Client: A phenylalanine on a target helix lies ringed by the hydrophobic side chains of my 83-residue minibinder. The target is a solute-binding protein family 3/N-terminal domain-containing protein from a bioreactor metagenome.

Target: MDFTESYIKNKQVCVIKADNAAKYTDLASMAGAKIVAEAGSAGEKAVQADETLKKANYTAVSVQSNALMEVKAGTADVAVIDYVMAKSMVGEGTDYSDLVIVDGVELAVEEYAIGLRVGSTETLKKFNEVIEKLIASGKLDEIAEKYGLTDSLLSNQK

Starting binder: QRLFERIERVIDERPDRFPRGINKVHLKFAFEIFDEALDNGLDEEELDEAVFVKNTNDGDFERNARAFRRLLEDFLELYREFQ

Co-folded model of the target and the binder:
């Protein structure tokens, strides 16, 4: 399979109570934390793969909302969930306005691109030209703003 | 556009066509790009060469590719209606 240039990233993030933001600032600071993620999720895989988090007190939950509820209730310290989900569920105006995403902690970073059948050389070139045109015209930013993902666009990385 | 709005609704309402391990927002994002590609010189046969939207070959690849292909065929059928 041949990929276009990557256009957006995805990641797993750590969600904590806002009151704990001074305590949990990086992965090392979470070594003694109670960590939850949904069983079978990318968040669980990310916890199990990280050298610090895999040694922490980890509990799997059956659904994503239970992870956030555990952190809100104080029965867990850190939930590891998908960034897109965290951004939509956490913070001002949500049921989890007392929770925050830990800045600067990114797990299981993945890049998204369009995959084509092997040998699709001309189509690949055309797709890359379209992606570049969307970047240059500001249309890719416009699409990303629709979903709240402007900061995840690879064209907007430093 | 009306074409993308229809496929967006299929993504939201048809979980059996939904790849696992990819948030549905990222699928919608990919189809936004496909909609723009049709406006910018790709045709339906060229779009039909797409098989996936993630640059990793993890253990869910074949399931996700099948789900993606079903959504893409729905999109192309809708595109034909606008011709």
């Amino acid at each position: 399979m041949d990929f276009t240039e990557s256009y957006i990233k995805n990641k797993q993030v750590c969600v904590i109570k806002a009151d704990n933001a001074a305590k949990y600032t990086d992965l090392a600071s979470m070594a003694g934390a109670k960590i939850v993620a949904e069983a079978g999720s990318a968040g669980e895989k990310a916890v199990q793969a990280d050298e610090t988090l895999k040694k922490a007190n980890y509990t799997a939950v059956s659904v994503q909302s239970n992870a956030l509820m555990e952190v809100k209730a104080g029965t867990a310290d850190v939930a590891v969930i998908d960034y897109v989900m965290a951004k939509s569920m956490v913070g001002e105006g949500t049921d989890y306005s007392d929770l925050v995403i830990v800045d600067g902690v990114e797990l299981a970073v993945e890049e998204y691109a369009i995959g084509l059948r092997v040998g699709s050389t001309e189509t690949l070139k055309k797709f890359n030209e379209v992606i570049e045109k969307l970047i240059a015209s500001g249309k890719l930013d416009e699409i990303a703003e629709k979903y709240g993902l402007t900061d995840s666009l690879l064209s907007n990385q430093k | 556009q009306r074409l993308f709005e229809r496929i967006e609704r299929v993504i939201d309402e048809r979980p059996d066509r939904f790849p696992r391990g990819i948030n549905k927002v990222h699928l919608k994002f990919a189809f936004e790009i496909f909609d723009e590609a049709l406006d910018n010189g790709l045709d339906e046969e060229e779009l039909d060469e797409a098989v996936f939207v993630k640059n990793t070959n993890d253990g869910d690849f074949e399931r996700n590719a099948r789900a993606f292909r079903r959504l893409l065929e729905d999109f192309l059928e809708l595109y034909r209606e606008f011709q």

Consultant: Every structure and outcome here is computed, not measured. We compare each design with the reference, meaning the best so far.

Client: Does E49K, in the binder's third helix, hurt binding?

Consultant: No, predicted binding is essentially unchanged, so E49 stays. Lysine loses the hydrogen bond to target S120 but keeps those to T123 and the R117 backbone, suggesting that charge matters little here.

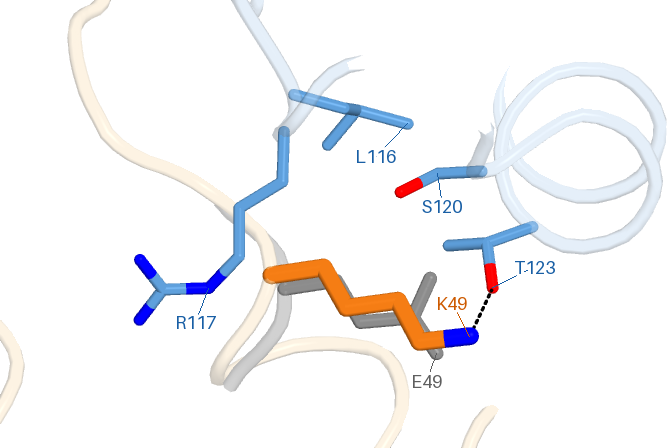
E49K beside target R117, S120 and T123, with the old side chain gray, the new orange and target residues blue. Here and below, any dashes link polar atoms that lie close in one sampled model; the text goes by what most predictions agree on, which may be fewer bonds.

Client: Should A50V be considered a downgrade?

Consultant: No, it is a predicted upgrade and becomes the reference. This loop alanine only grazes the target, whereas valine rests against target I114, L116 and F127. Its extra methyl groups probably fill a hydrophobic gap.

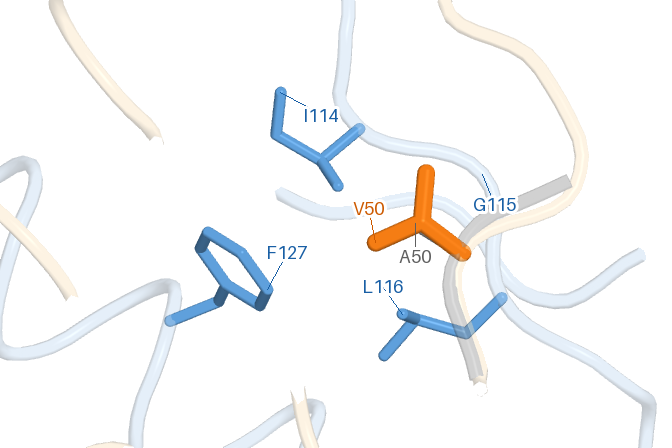
A50V with target I114, G115, L116 and F127.

Client: Would one anticipate weaker binding from A30M, in the second helix?

Consultant: Yes, far weaker binding is expected. Alanine scarcely reaches target Y7. Methionine contacts both Y7 and I114, but binder V53 and N55 lose their backbone hydrogen bonds to target A113 and E111. The added bulk may displace that loop.

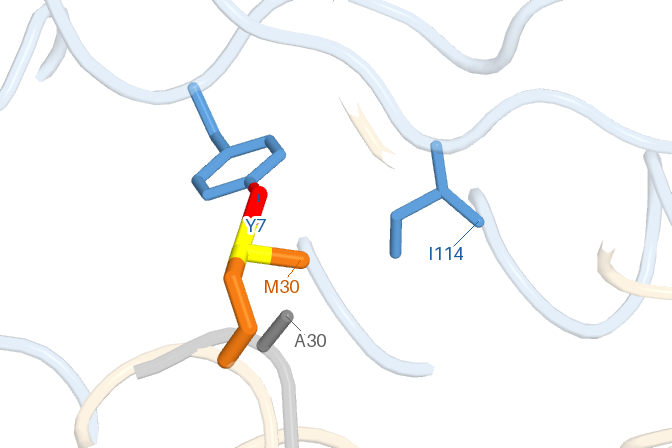
A30M with target Y7 and I114.

Client: I need a binder at least as good as the reference. Does F4Y clear that bar?

Consultant: Yes, it is predicted to match the reference, which stays. In the first helix, phenylalanine brushes target K146 and Y147, and tyrosine only K146. Binder E8 gains polar contacts with both, without evident benefit.

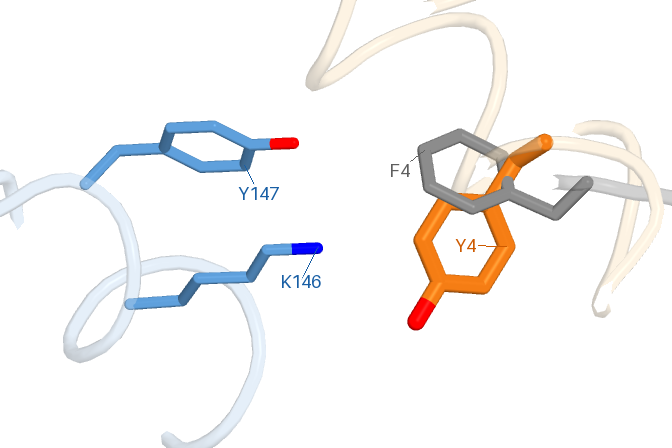
F4Y with target K146 and Y147.

Client: Do E46R and K54Y together hurt binding?

Consultant: Yes, predicted binding suffers badly. In the third helix, arginine trades a salt bridge with target K126 for one with E122. In the loop, tyrosine still touches target Y112 but loses lysine's salt bridge to E110. Either broken charge pair could be responsible.

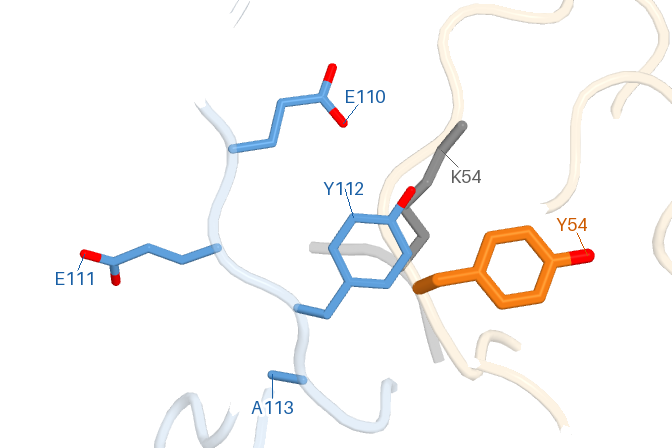
K54Y with target E110 and Y112.

Client: Is H26F with L42F a downgrade?

Consultant: No, the pair is a predicted upgrade and joins A50V in the reference. In the second helix, F26 keeps histidine's packing against target I8, N10, V84 and Y112, adding K9 and L149. In a loop, F42 keeps target K126 and F127 and adds V130. Both rings plausibly bury more nonpolar surface, though neither can be credited alone.

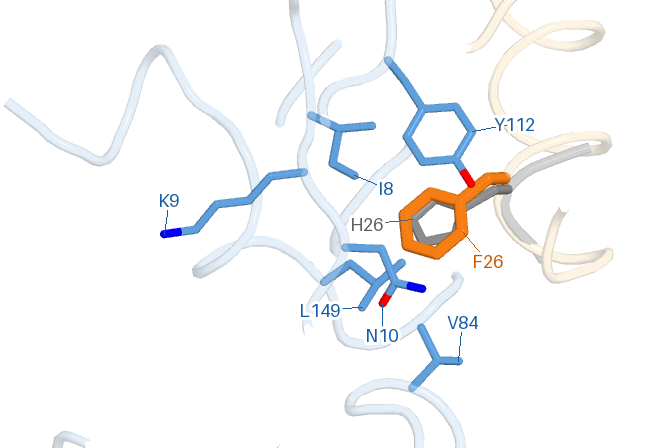
H26F with target I8, K9, N10, V84, Y112 and L149.

Client: Would one expect E46K with F52M to bind less well?

Consultant: Yes, weaker binding is expected. Lysine gives up glutamate's salt bridge to target K126. In the loop, methionine keeps the backbone bond to target G115 but loses the ring's contact with M1. Either loss may matter.

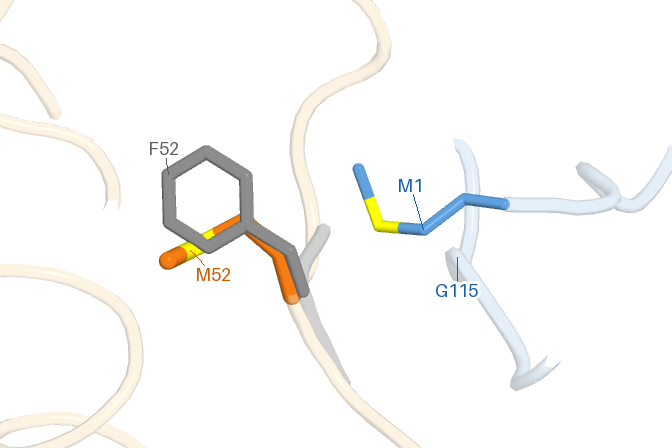
F52M with target M1 and G115.

Client: Does A30R with F42I at least equal the reference?

Consultant: No, it is predicted to fall far short. Isoleucine retains phenylalanine's target partners, while arginine only skims target Y7 and Y112, and binder N23 loses its hydrogen bond to target D82. As with A30M, crowding at position 30 is plausible, but the pairing leaves the cause open.

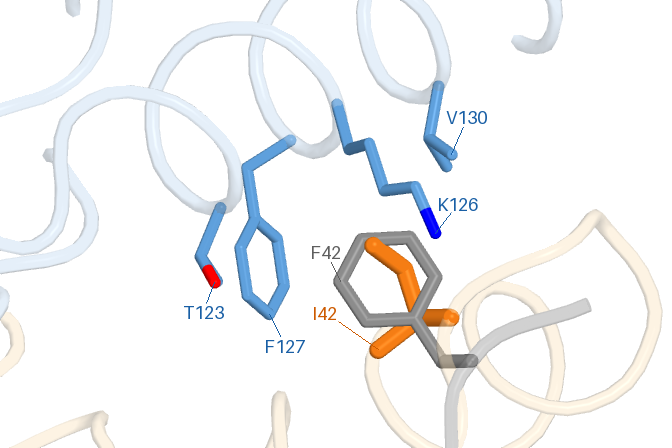
F42I with target K126, F127 and V130.

Client: Does N23V, in the loop before the second helix, hurt binding?

Consultant: Yes, it lowers predicted binding. Asparagine hydrogen-bonds to target D82 and leans on V84. Valine does neither, probably because a nonpolar side chain suits that acidic neighbour poorly.

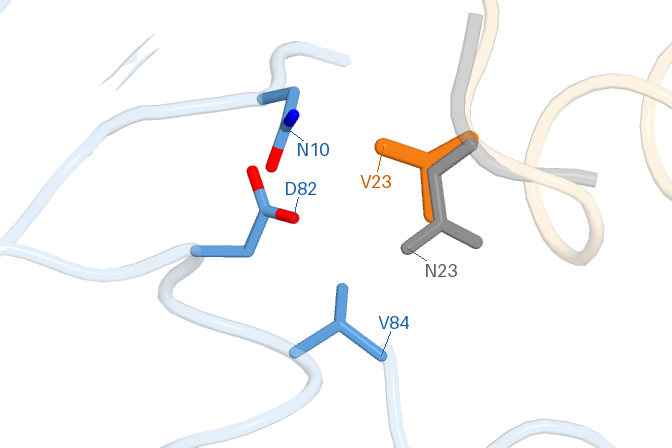
N23V with target N10, D82 and V84.

Client: Should I count D48R with V51L as a downgrade?

Consultant: Yes, a predicted downgrade. Position 48, in the third helix, loses a backbone hydrogen bond with target R117 and now puts a positive charge near it, which may repel. In the loop, leucine keeps valine's contacts and adds target L116, while binder T56 loses its bond to target E111. The two effects cannot be separated.

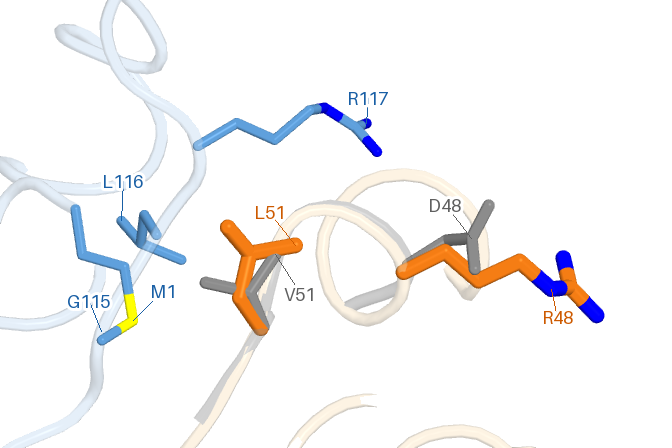
D48R and V51L with target M1, G115, L116 and R117.

Client: Would one anticipate weaker binding from F26T?

Consultant: Yes, much weaker binding is predicted. Threonine still meets target I8, Y112 and L149 but no longer K9, N10 or V84. A small polar side chain seems unable to fill the space the ring occupies.

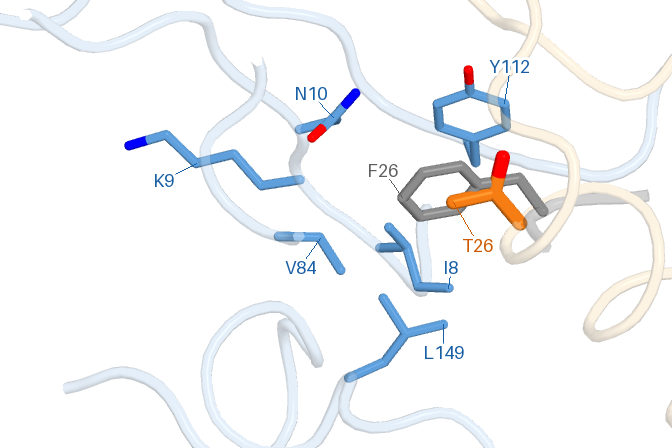
F26T with target I8, K9, N10, V84, Y112 and L149.

Client: Does E8R meet the standard the reference sets?

Consultant: Yes, it is a predicted match, and E8 stays. This first-helix glutamate hardly reaches target Y147, and arginine makes no lasting contact, which may be why reversing the charge is tolerated.

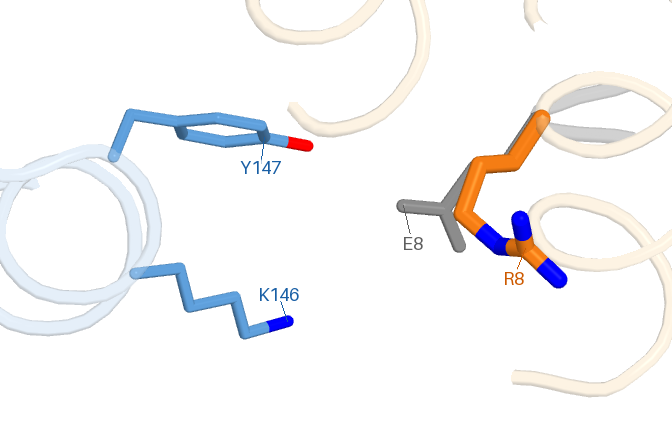
E8R with target K146 and Y147.

Client: Does F29I, in the second helix, hurt binding?

Consultant: No, modelled binding is about the same, and the reference keeps F29. The ring lies against target Y7, I8, L140, I143, A144 and L153, while isoleucine meets only I143 and Y147. The contacts do not explain why that loss costs so little.

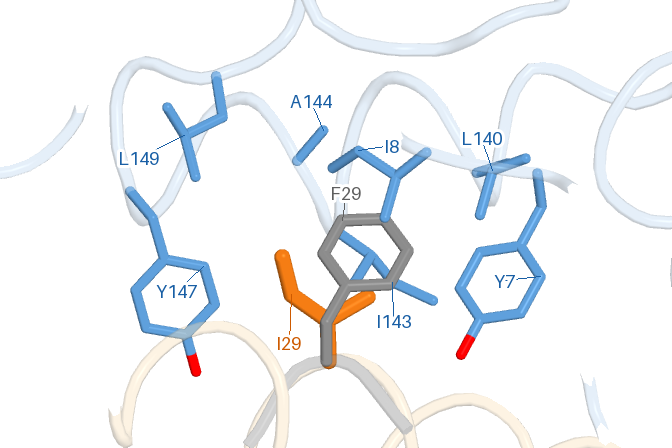
F29I with target Y7, I8, L140, I143, A144 and Y147.

Client: Is A37G, in the same helix, a step down?

Consultant: Yes, a predicted step down. Alanine lightly touches target F127 and V130, and glycine only V130. That small difference explains little, but glycine's flexibility may destabilize the helix.

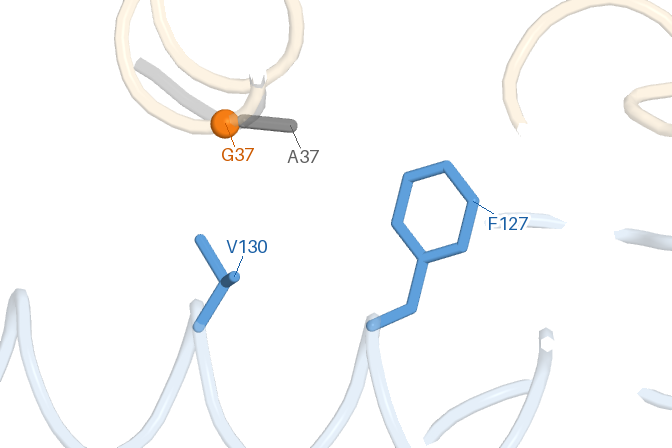
A37G with target F127 and V130.

Client: Would one expect T56H to bind less well?

Consultant: Yes, weaker binding is expected. This loop threonine rests on target E110 and hydrogen-bonds to the E111 backbone. Histidine stays against E110 and bonds to it instead, which may anchor the loop less securely.

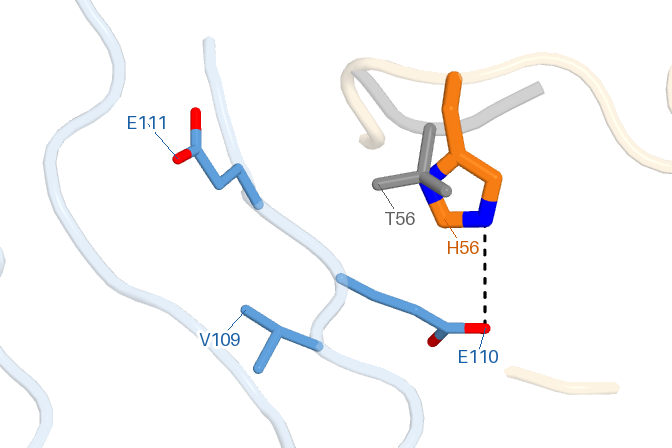
T56H with target V109, E110 and E111.

Client: Which design is best overall?

Consultant: The one carrying H26F, L42F and A50V. It is predicted to bind better than the start, and its interface is modelled with confidence.

Final binder: QRLFERIERVIDERPDRFPRGINKVFLKFAFEIFDEALDNGFDEEELDEVVFVKNTNDGDFERNARAFRRLLEDFLELYREFQ

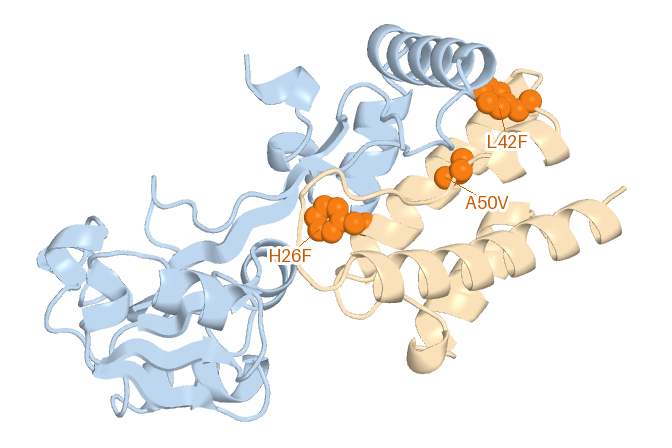
The final complex, with the target pale blue, the binder pale orange and the H26F, L42F and A50V side chains as orange spheres.

Client: What does this target want from a binder?

Consultant: The predictions favor well-fitted hydrophobic side chains: phenylalanine at binder position 26, against target I8, V84 and Y112, and valine at 50, against target I114, L116 and the helix phenylalanine, F127. Binder F42 also meets that phenylalanine, though its own contribution is unresolved.

They favor keeping the binder loop's backbone pairing with target E111, A113 and G115, along with the hydrogen bonds from binder N23 to target D82 and binder T56 to target E111. Paired changes suggest, less firmly, keeping binder E46 and D48 acidic near target K126 and R117, and binder K54 basic near target E110.

Binder positions 4, 8, 29 and 49 tolerate the changes tried. The predictions disfavor long side chains at 30, threonine at 26, glycine at 37, valine at 23 and histidine at 56.